The starting design was a 75-residue minibinder set against a CMP/dCMP-type deaminase domain-containing protein from Lysinibacillus mangiferihumi. Structures and outcomes alike were computed rather than measured, with each binding verdict resting on a predicted interface.

Target sequence: MNPRVDQHIIDKVAEARGQLSNKYKEKGNFAYAEVNISGIDKKDFYAHSGIHDASKKIPGAEEFSFKTDNPIFQATEAPNKAGQSFLRDVDTEYKILNDLADKIGTNYEVKGSIRLFTEKDTCDSCNLIIKQFDEKYPNITIEVIHNNDNSILPK

Starting binder sequence: GQEDREETEVEIEPFIDENGRRKIRFNVAFTLTKPRGVHLRLRDSLVVPLGTERENRRAFRAFFRRVYYQFLLIR

In silico complex, binder last:
């Protein structure tokens, strides 16, 4: 990411991480999506790699995207950096893109844009999900932004 | 479509950080434009200490390759 053009993303992530307890505040992977889609009121989507379950009501994460039992886009097995493969159904991108697709539903013609930031590079599973999202909603522009595996920490 | 179009943008910027240290920023963006106007874009930035010309080229090539492989996986 480039601070000259992405400072608002830096600010959003730092603020969202800062609302979390120390268990999450400086740990894991974080994702933020800036969404501008016709008919969708929610503009800011957040996900943390360690926060999956809305029923746990984790303070500061009340409005995050969580793991769903009824995903529109299926996760696949993909390796981590150590080369270990597992089902990637807890990744931040998976949670955000399934949450967003659930809100859009069958409005396949909807127009808009998504600016999806993740601190870490997307894995093979999430790359397939991004591709499927683009195919399902062809009138939505997708920009993917990474931070070279570096976390954005709160001040 | 009949012809997808791919574009590559690179910006390389030496600068001095808030501590007076010489740095270099690499910015890359890859854009896929489909005939229907569908747009997919991937971008990333890396900051490293400013080195020799050879060191800067090596660091840039490694970074560029990493981002490009990610783009190939999502297009």
């Amino acid at each position: 990411m480039n601070p000259r053009v992405d400072q608002h993303i830096i600010d959003k992530v730092a603020e969202a991480r800062g609302q979390l307890s120390n268990k999450y505040k400086e740990k894991g992977n974080f994702a933020y999506a800036e969404v501008n889609i016709s008919g969708i009121d929610k503009k800011d989507f957040y996900a943390h790699s360690g926060i999956h379950d809305a029923s746990k009501k984790i303070p500061g994460a009340e409005e995050f995207s969580f793991k769903t039992d009824n995903p529109i886009f299926q996760a696949t097995e993909a390796p981590n950096k150590a080369g270990q493969s597992f089902l990637r159904d807890v990744d931040t991108e998976y949670k955000i893109l399934n949450d967003l697709a659930d809100k859009i539903g069958t409005n396949y013609e909807v127009k808009g844009s998504i600016r999806l930031f993740t601190e870490k590079d997307t894995c093979d599973s999430c790359n397939l999900i991004i591709k499927q999202f683009d195919e399902k909603y062809p009138n939505i522009t997708i920009e993917v932004i990474h931070n070279n595996d570096n976390s954005i920490l709160p001040k | 479509g009949q012809e997808d179009r791919e574009e590559t943008e690179v910006e390389i910027e030496p600068f001095i950080d808030e501590n007076g240290r010489r740095k270099i920023r690499f910015n890359v963006a890859f854009t896929l434009t489909k005939p229907r106007g569908v747009h997919l874009r991937l971008r990333d930035s890396l900051v490293v200490p400013l080195g020799t010309e050879r060191e800067n080229r090596r660091a840039f090539r490694a970074f560029f390759r990493r981002v490009y492989y990610q783009f190939l996986l999502i297009r």

The binder's third strand lay alongside a target strand, with His39, Arg41 and Arg43 making backbone hydrogen bonds to target Ile142, Val144 and His146. Both arginines formed salt bridges with target Glu143, and Arg43 also reached target Asp6. The binder's helix rested against target Asp121, Thr122 and Asn127, while Glu11 and Glu13 on its first strand paired with target Arg4. Each variant was made from the running best, initially this design, and compared with it.

Leu40→Pro + Arg41→Trp scored far below the starting design. Leu40 had packed against target Ile142 beside the pairing residue Arg41, but the variant could not be placed reliably on the target. Proline lacks a backbone NH and fits strands poorly, and tryptophan is bulky and uncharged, so either could have been responsible.

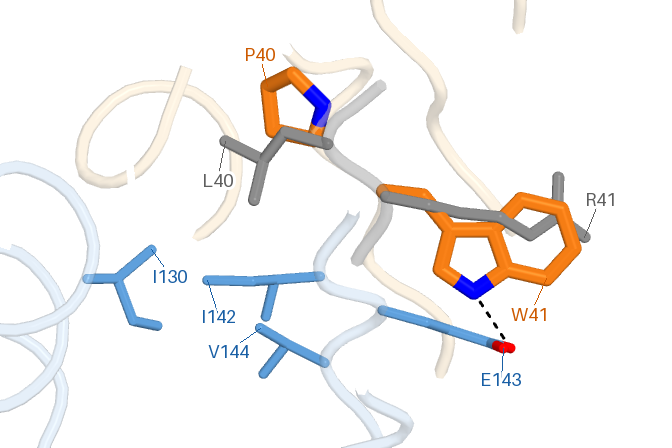
Leu40→Pro + Arg41→Trp near target Ile130, Ile142, Glu143 and Val144, with old side chains gray, new ones orange and target residues blue. Dashes in these pictures mark polar contacts in a single prediction; some don't hold up in repeat predictions, and the text doesn't count them.

Arg41→Leu alone was computed to be unfavorable. Leucine kept the backbone bonds to target Ile142 and Val144 and still packed against Glu143, but could not form the salt bridge. A few neighboring contacts shifted too, though the missing charge was the simplest explanation.

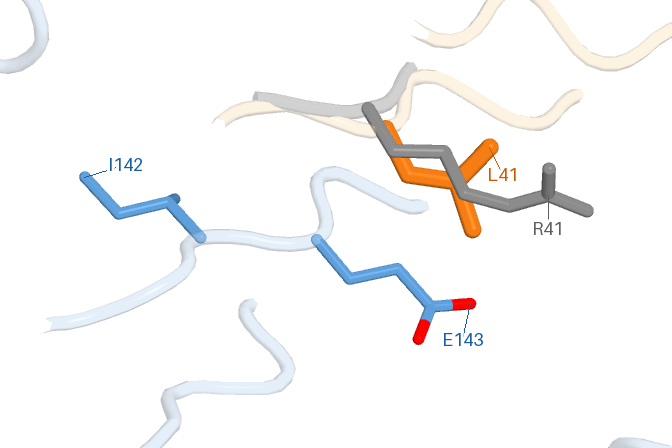
Arg41→Leu beside target Ile142 and Glu143.

With Glu13→Lys + Arg41→Asn, predicted binding was reduced. Reversing the charge at binder position 13 ended its salt bridge with target Arg4. Asn41 preserved the strand pairing but lost the bridge to target Glu143. With two ion pairs removed together, their separate costs were unknown.

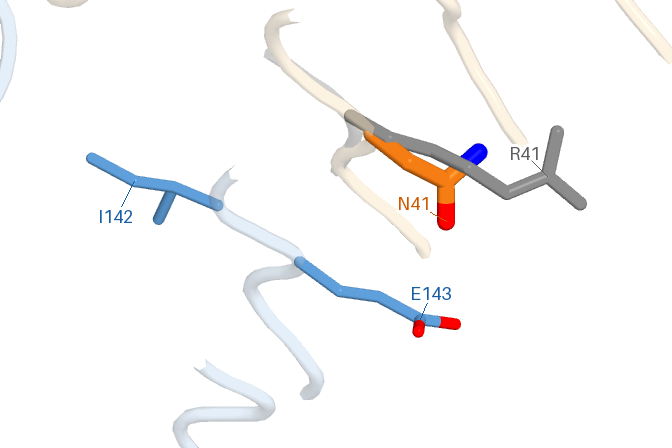
Arg41→Asn beside target Ile142 and Glu143.

Arg41→Met was disfavored by the calculation. Methionine is long and flexible like arginine, and it retained both the backbone bonds and the packing on target Glu143. The salt bridge was again absent, suggesting that shape could not substitute for charge here.

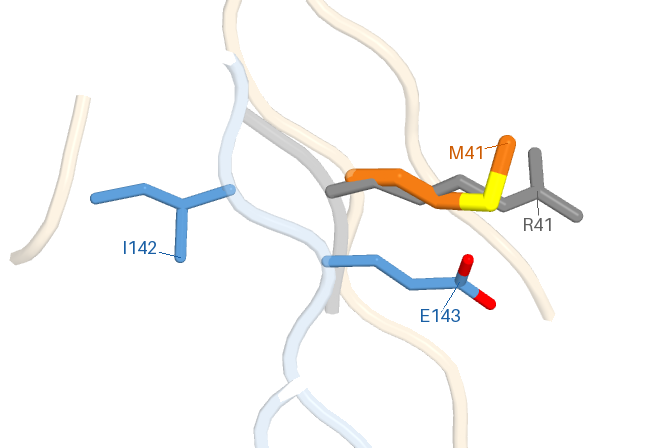
Arg41→Met next to target Ile142 and Glu143.

Asn27→Arg + Leu42→Tyr improved predicted binding. On the binder's second strand, Arg27 packed against target Asn2, which asparagine had only grazed, although this put a positive charge near target Arg4. Tyr42 kept leucine's contact with target Val144 and added packing and a hydrogen bond to His146. A ring with a polar tip plausibly suited this partly nonpolar, partly polar patch, but neither mutation was tested alone. Both were carried forward in the new running best.

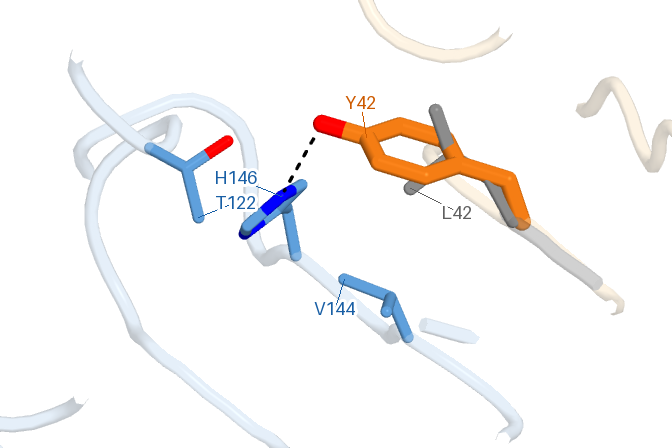
Leu42→Tyr among target Thr122, Val144 and His146.

His39→Asn + Arg43→Tyr was computed to be strongly unfavorable. Asn39 kept the hydrogen bond that histidine now made to target Asp134, though not its packing there. Tyr43 maintained the backbone pairing and the contact with target Ile145 but gave up salt bridges to both Asp6 and Glu143, probably the larger sacrifice.

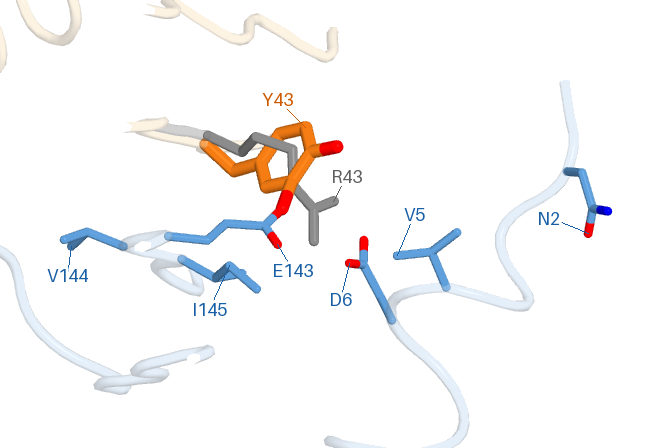
Arg43→Tyr near target Asp6, Glu143, Val144 and Ile145.

Tyr69→Arg + Leu73→Tyr, both in the binder's helix, scored above the running best. Leu73 had by now only brushed the target helix, whereas the larger tyrosine packed against Asn127 and Leu128. Position 69 made no consistent target contact before or after. The contacts pointed to Tyr73, without excluding an indirect benefit from Arg69, and the pair entered the running best together.

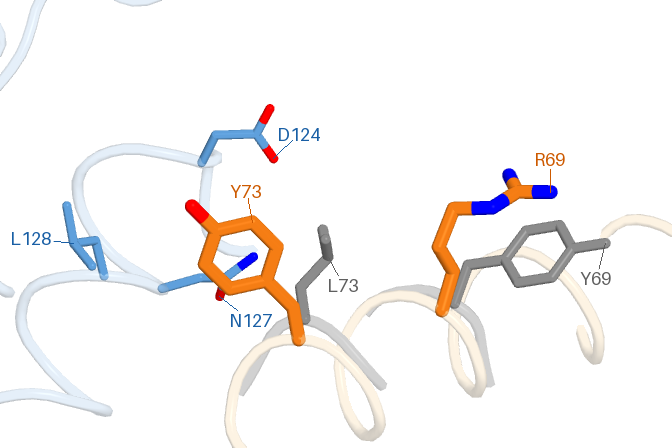
Tyr69→Arg + Leu73→Tyr by target Asp124, Asn127 and Leu128.

Predicted binding was greatly reduced by Arg41→Met + Arg75→Tyr. Met41 again forfeited the salt bridge with target Glu143. At the binder's C-terminus, Arg75 had made a backbone hydrogen bond to target Lys131, which tyrosine scarcely reached. That loss may have compounded the known cost of methionine.

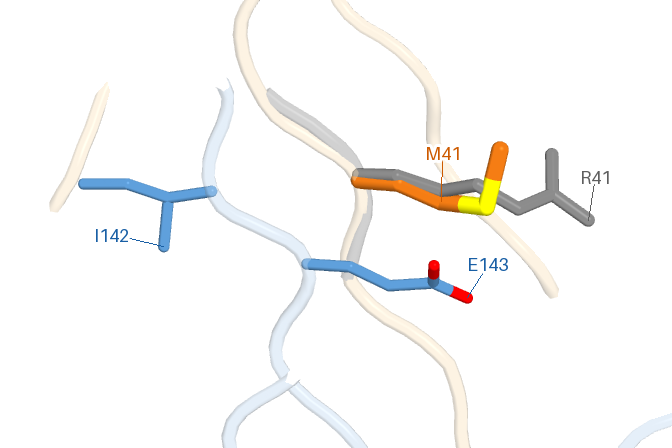
Arg41→Met against target Ile142 and Glu143.

Glu11→Arg + Leu46→Tyr scored well below the running best. Glu11 had only a marginal contact with target Asn2 at this stage, and its replacement brought a like charge close to target Arg4. Tyr46 packed on target Asn148 as leucine had, while binder Asp44 lost its hydrogen bond to that residue's backbone. Repulsion and a disturbed strand end were both plausible causes.

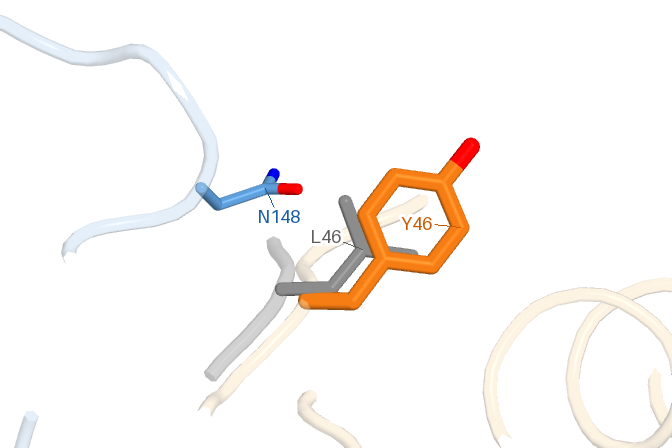
Leu46→Tyr beside target Asn148.

The calculation disfavored Asp44→Asn + Arg66→His. Asn44 kept aspartate's contacts with target His146 and Asn148 and added a hydrogen bond to Asp121. His66, in the binder's helix, also bonded to Asp121, with which arginine had been only loosely engaged. These apparent gains did not explain the result, a reminder that more hydrogen bonds need not mean better predicted binding.

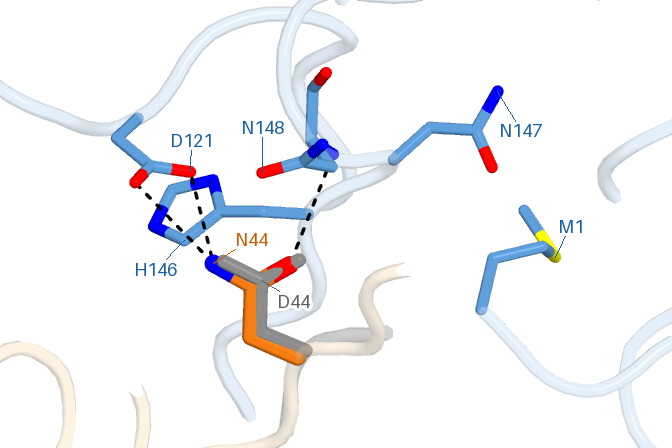
Asp44→Asn near target Asp121, His146 and Asn148.

Asp44→Asn + Ser45→Lys was computed to be highly unfavorable. Asn44 again bonded to target Asp121, but this time lost the bond to the Asn148 backbone. Lys45 exchanged serine's hydrogen bond to the backbone of target Met1 for one to Asn147, and binder Tyr42 lost a bond to target Thr122. The short original side chains may have fitted this end of the strand better.

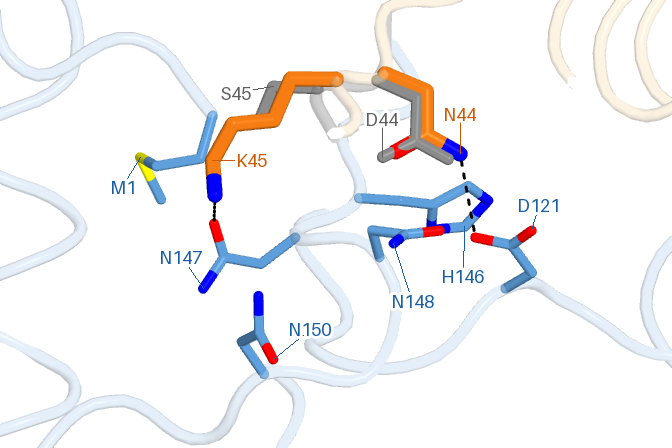
Asp44→Asn + Ser45→Lys among target Met1, Asp121, Asn147 and Asn148.

For Arg41→Leu + Tyr73→Leu, predicted binding was sharply reduced. Leu41 lacked the salt bridge to target Glu143, and Leu73 largely withdrew from the target helix, where tyrosine had packed on Asn127 and Leu128. The drop exceeded that of Arg41→Leu in the starting design, consistent with a contribution from Tyr73.

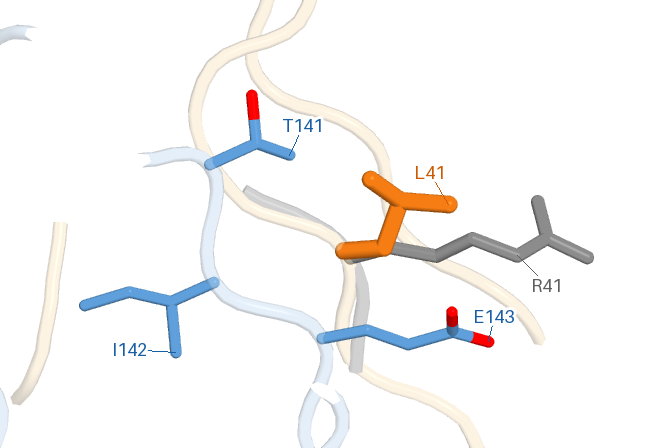
Arg41→Leu near target Thr141, Ile142 and Glu143.

Arg36→Asp + Arg43→Lys was heavily disfavored by the calculation. Arg36, in a binder loop, had hydrogen-bonded to target Asn139 and the Pro138 backbone, and Arg43 had bridged target Asp6 and Glu143. No dependable placement emerged for the variant, so its contacts could not be read. Lysine keeps the charge but lacks arginine's broad hydrogen-bonding tip; the charge reversal at position 36 could equally have been the cause.

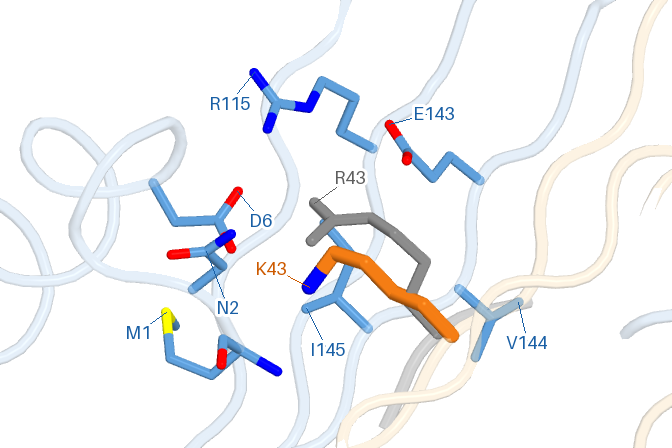
Arg43→Lys, laid onto the earlier design's pose, near target Asp6, Arg115, Glu143 and Ile145.

His39→Gln was computed to be favorable. Glutamine gave up histidine's contacts with target Asp134 and Pro138, kept the pairing with Ile142 and gained a hydrogen bond to Thr141 involving the backbone. Meanwhile, binder Lys34 formed a salt bridge with Asp134. The flexible amide may have let this region settle into a better arrangement, and Gln39 joined the running best.

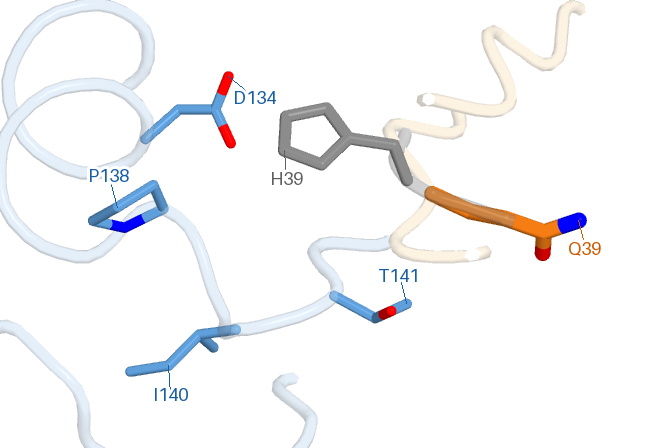
His39→Gln among target Asp134, Pro138, Ile140 and Thr141.

Tyr73→Arg left predicted binding essentially unchanged. Tyrosine had packed against target Asp124, Asn127 and Leu128, while arginine retained only Asn127. An aromatic ring thus seemed dispensable, perhaps because another long side chain with a polar tip could serve. The running best kept Tyr73.

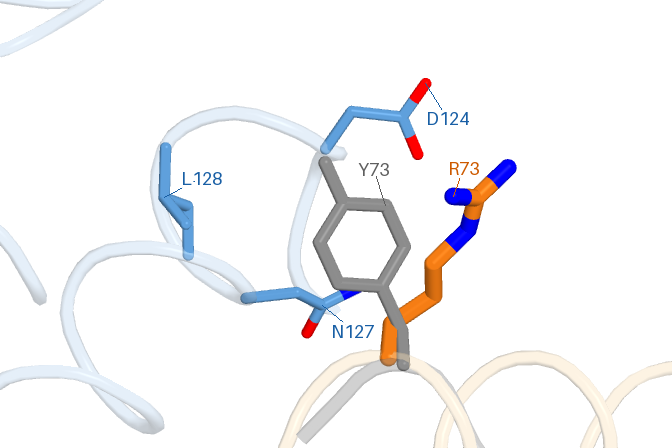
Tyr73→Arg facing target Asp124, Asn127 and Leu128.

Arg43→Leu scored below the running best. Leucine preserved the backbone bonds to target Val144 and His146 and the packing on Ile145, but lost the salt bridges to Asp6 and Glu143. As a lone mutation, it suggested that those bridges outweighed any repulsion between arginine and nearby target Arg115.

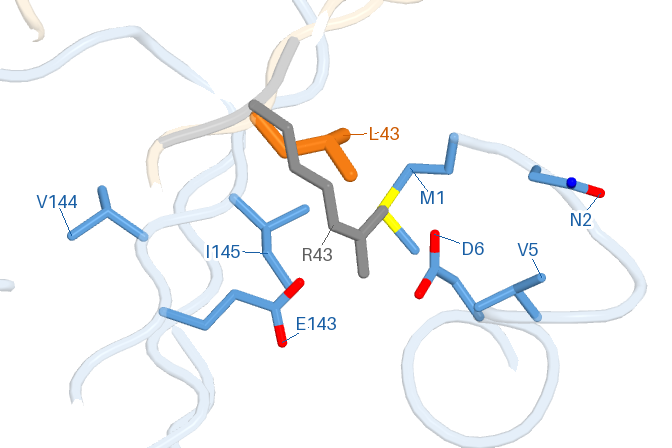
Arg43→Leu near target Asp6, Glu143, Val144 and Ile145.

Arg43→Phe + Phe63→Ser reduced predicted binding severely. The variant's position on the target was too uncertain to assign contacts. Phenylalanine could not supply Arg43's salt bridges. Phe63 had made no lasting target contact, but shrinking this helix residue may have weakened the binder's own fold.

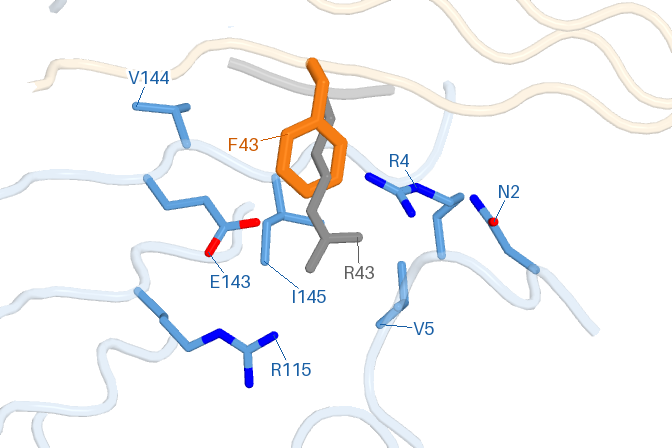
Arg43→Phe near target Arg115, Glu143, Val144 and Ile145.

Val38→Asn + Tyr73→Leu was computed to be unfavorable. Asn38 kept valine's packing on target Asn139 and added hydrogen bonds to the backbones of Pro138 and Ile140. Leu73 held on to target Asn127 but lost Asp124 and Leu128. Since arginine had tolerated the same losses, packing alone did not account for the decline; asparagine's weaker preference for strands may also have mattered.

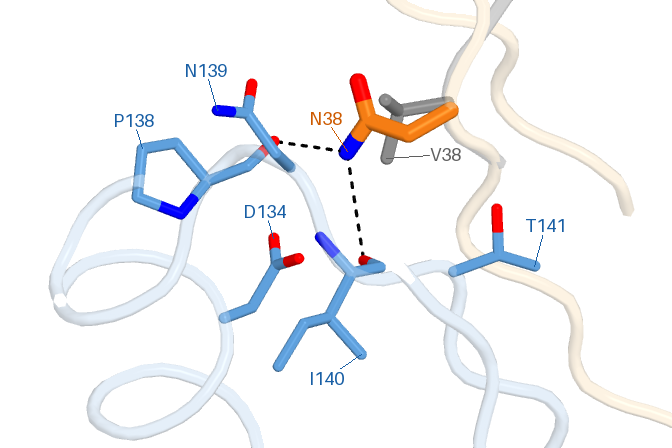
Val38→Asn by target Pro138, Asn139 and Ile140.

The best design overall carried Asn27→Arg + His39→Gln + Leu42→Tyr + Tyr69→Arg + Leu73→Tyr. It scored far above the starting design, and its interface was predicted with confidence.

Final binder sequence: GQEDREETEVEIEPFIDENGRRKIRFRVAFTLTKPRGVQLRYRDSLVVPLGTERENRRAFRAFFRRVYRQFLYIR

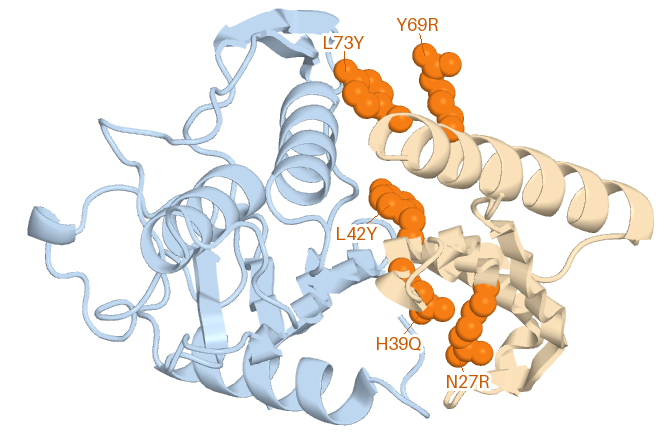
The final complex, with the target pale blue, the binder pale orange and side chains that differ from the start as orange spheres.

The predictions favored a binder strand paired with target Ile142, Val144 and His146, carrying Arg41 to meet target Glu143 and Arg43 to bridge Asp6 and Glu143. Backbone pairing and packing did not make up for losing either charge. Glutamine was preferred to histidine at binder position 39. Tyr42 against target Val144 and His146, and Tyr73 against the helix around Asn127, were also favored, though they arrived with Arg27 and Arg69, respectively. Position 73 accepted arginine about equally well, whereas both variants that restored leucine fell behind.

The clearest thing to avoid was a neutral side chain at binder position 41 or 43. On evidence from paired mutations only, the predictions also argued against proline in the pairing strand, positive charges at positions 11 and 13 near target Arg4, and replacing Arg36, Asp44 or Ser45 around the two ends of that strand.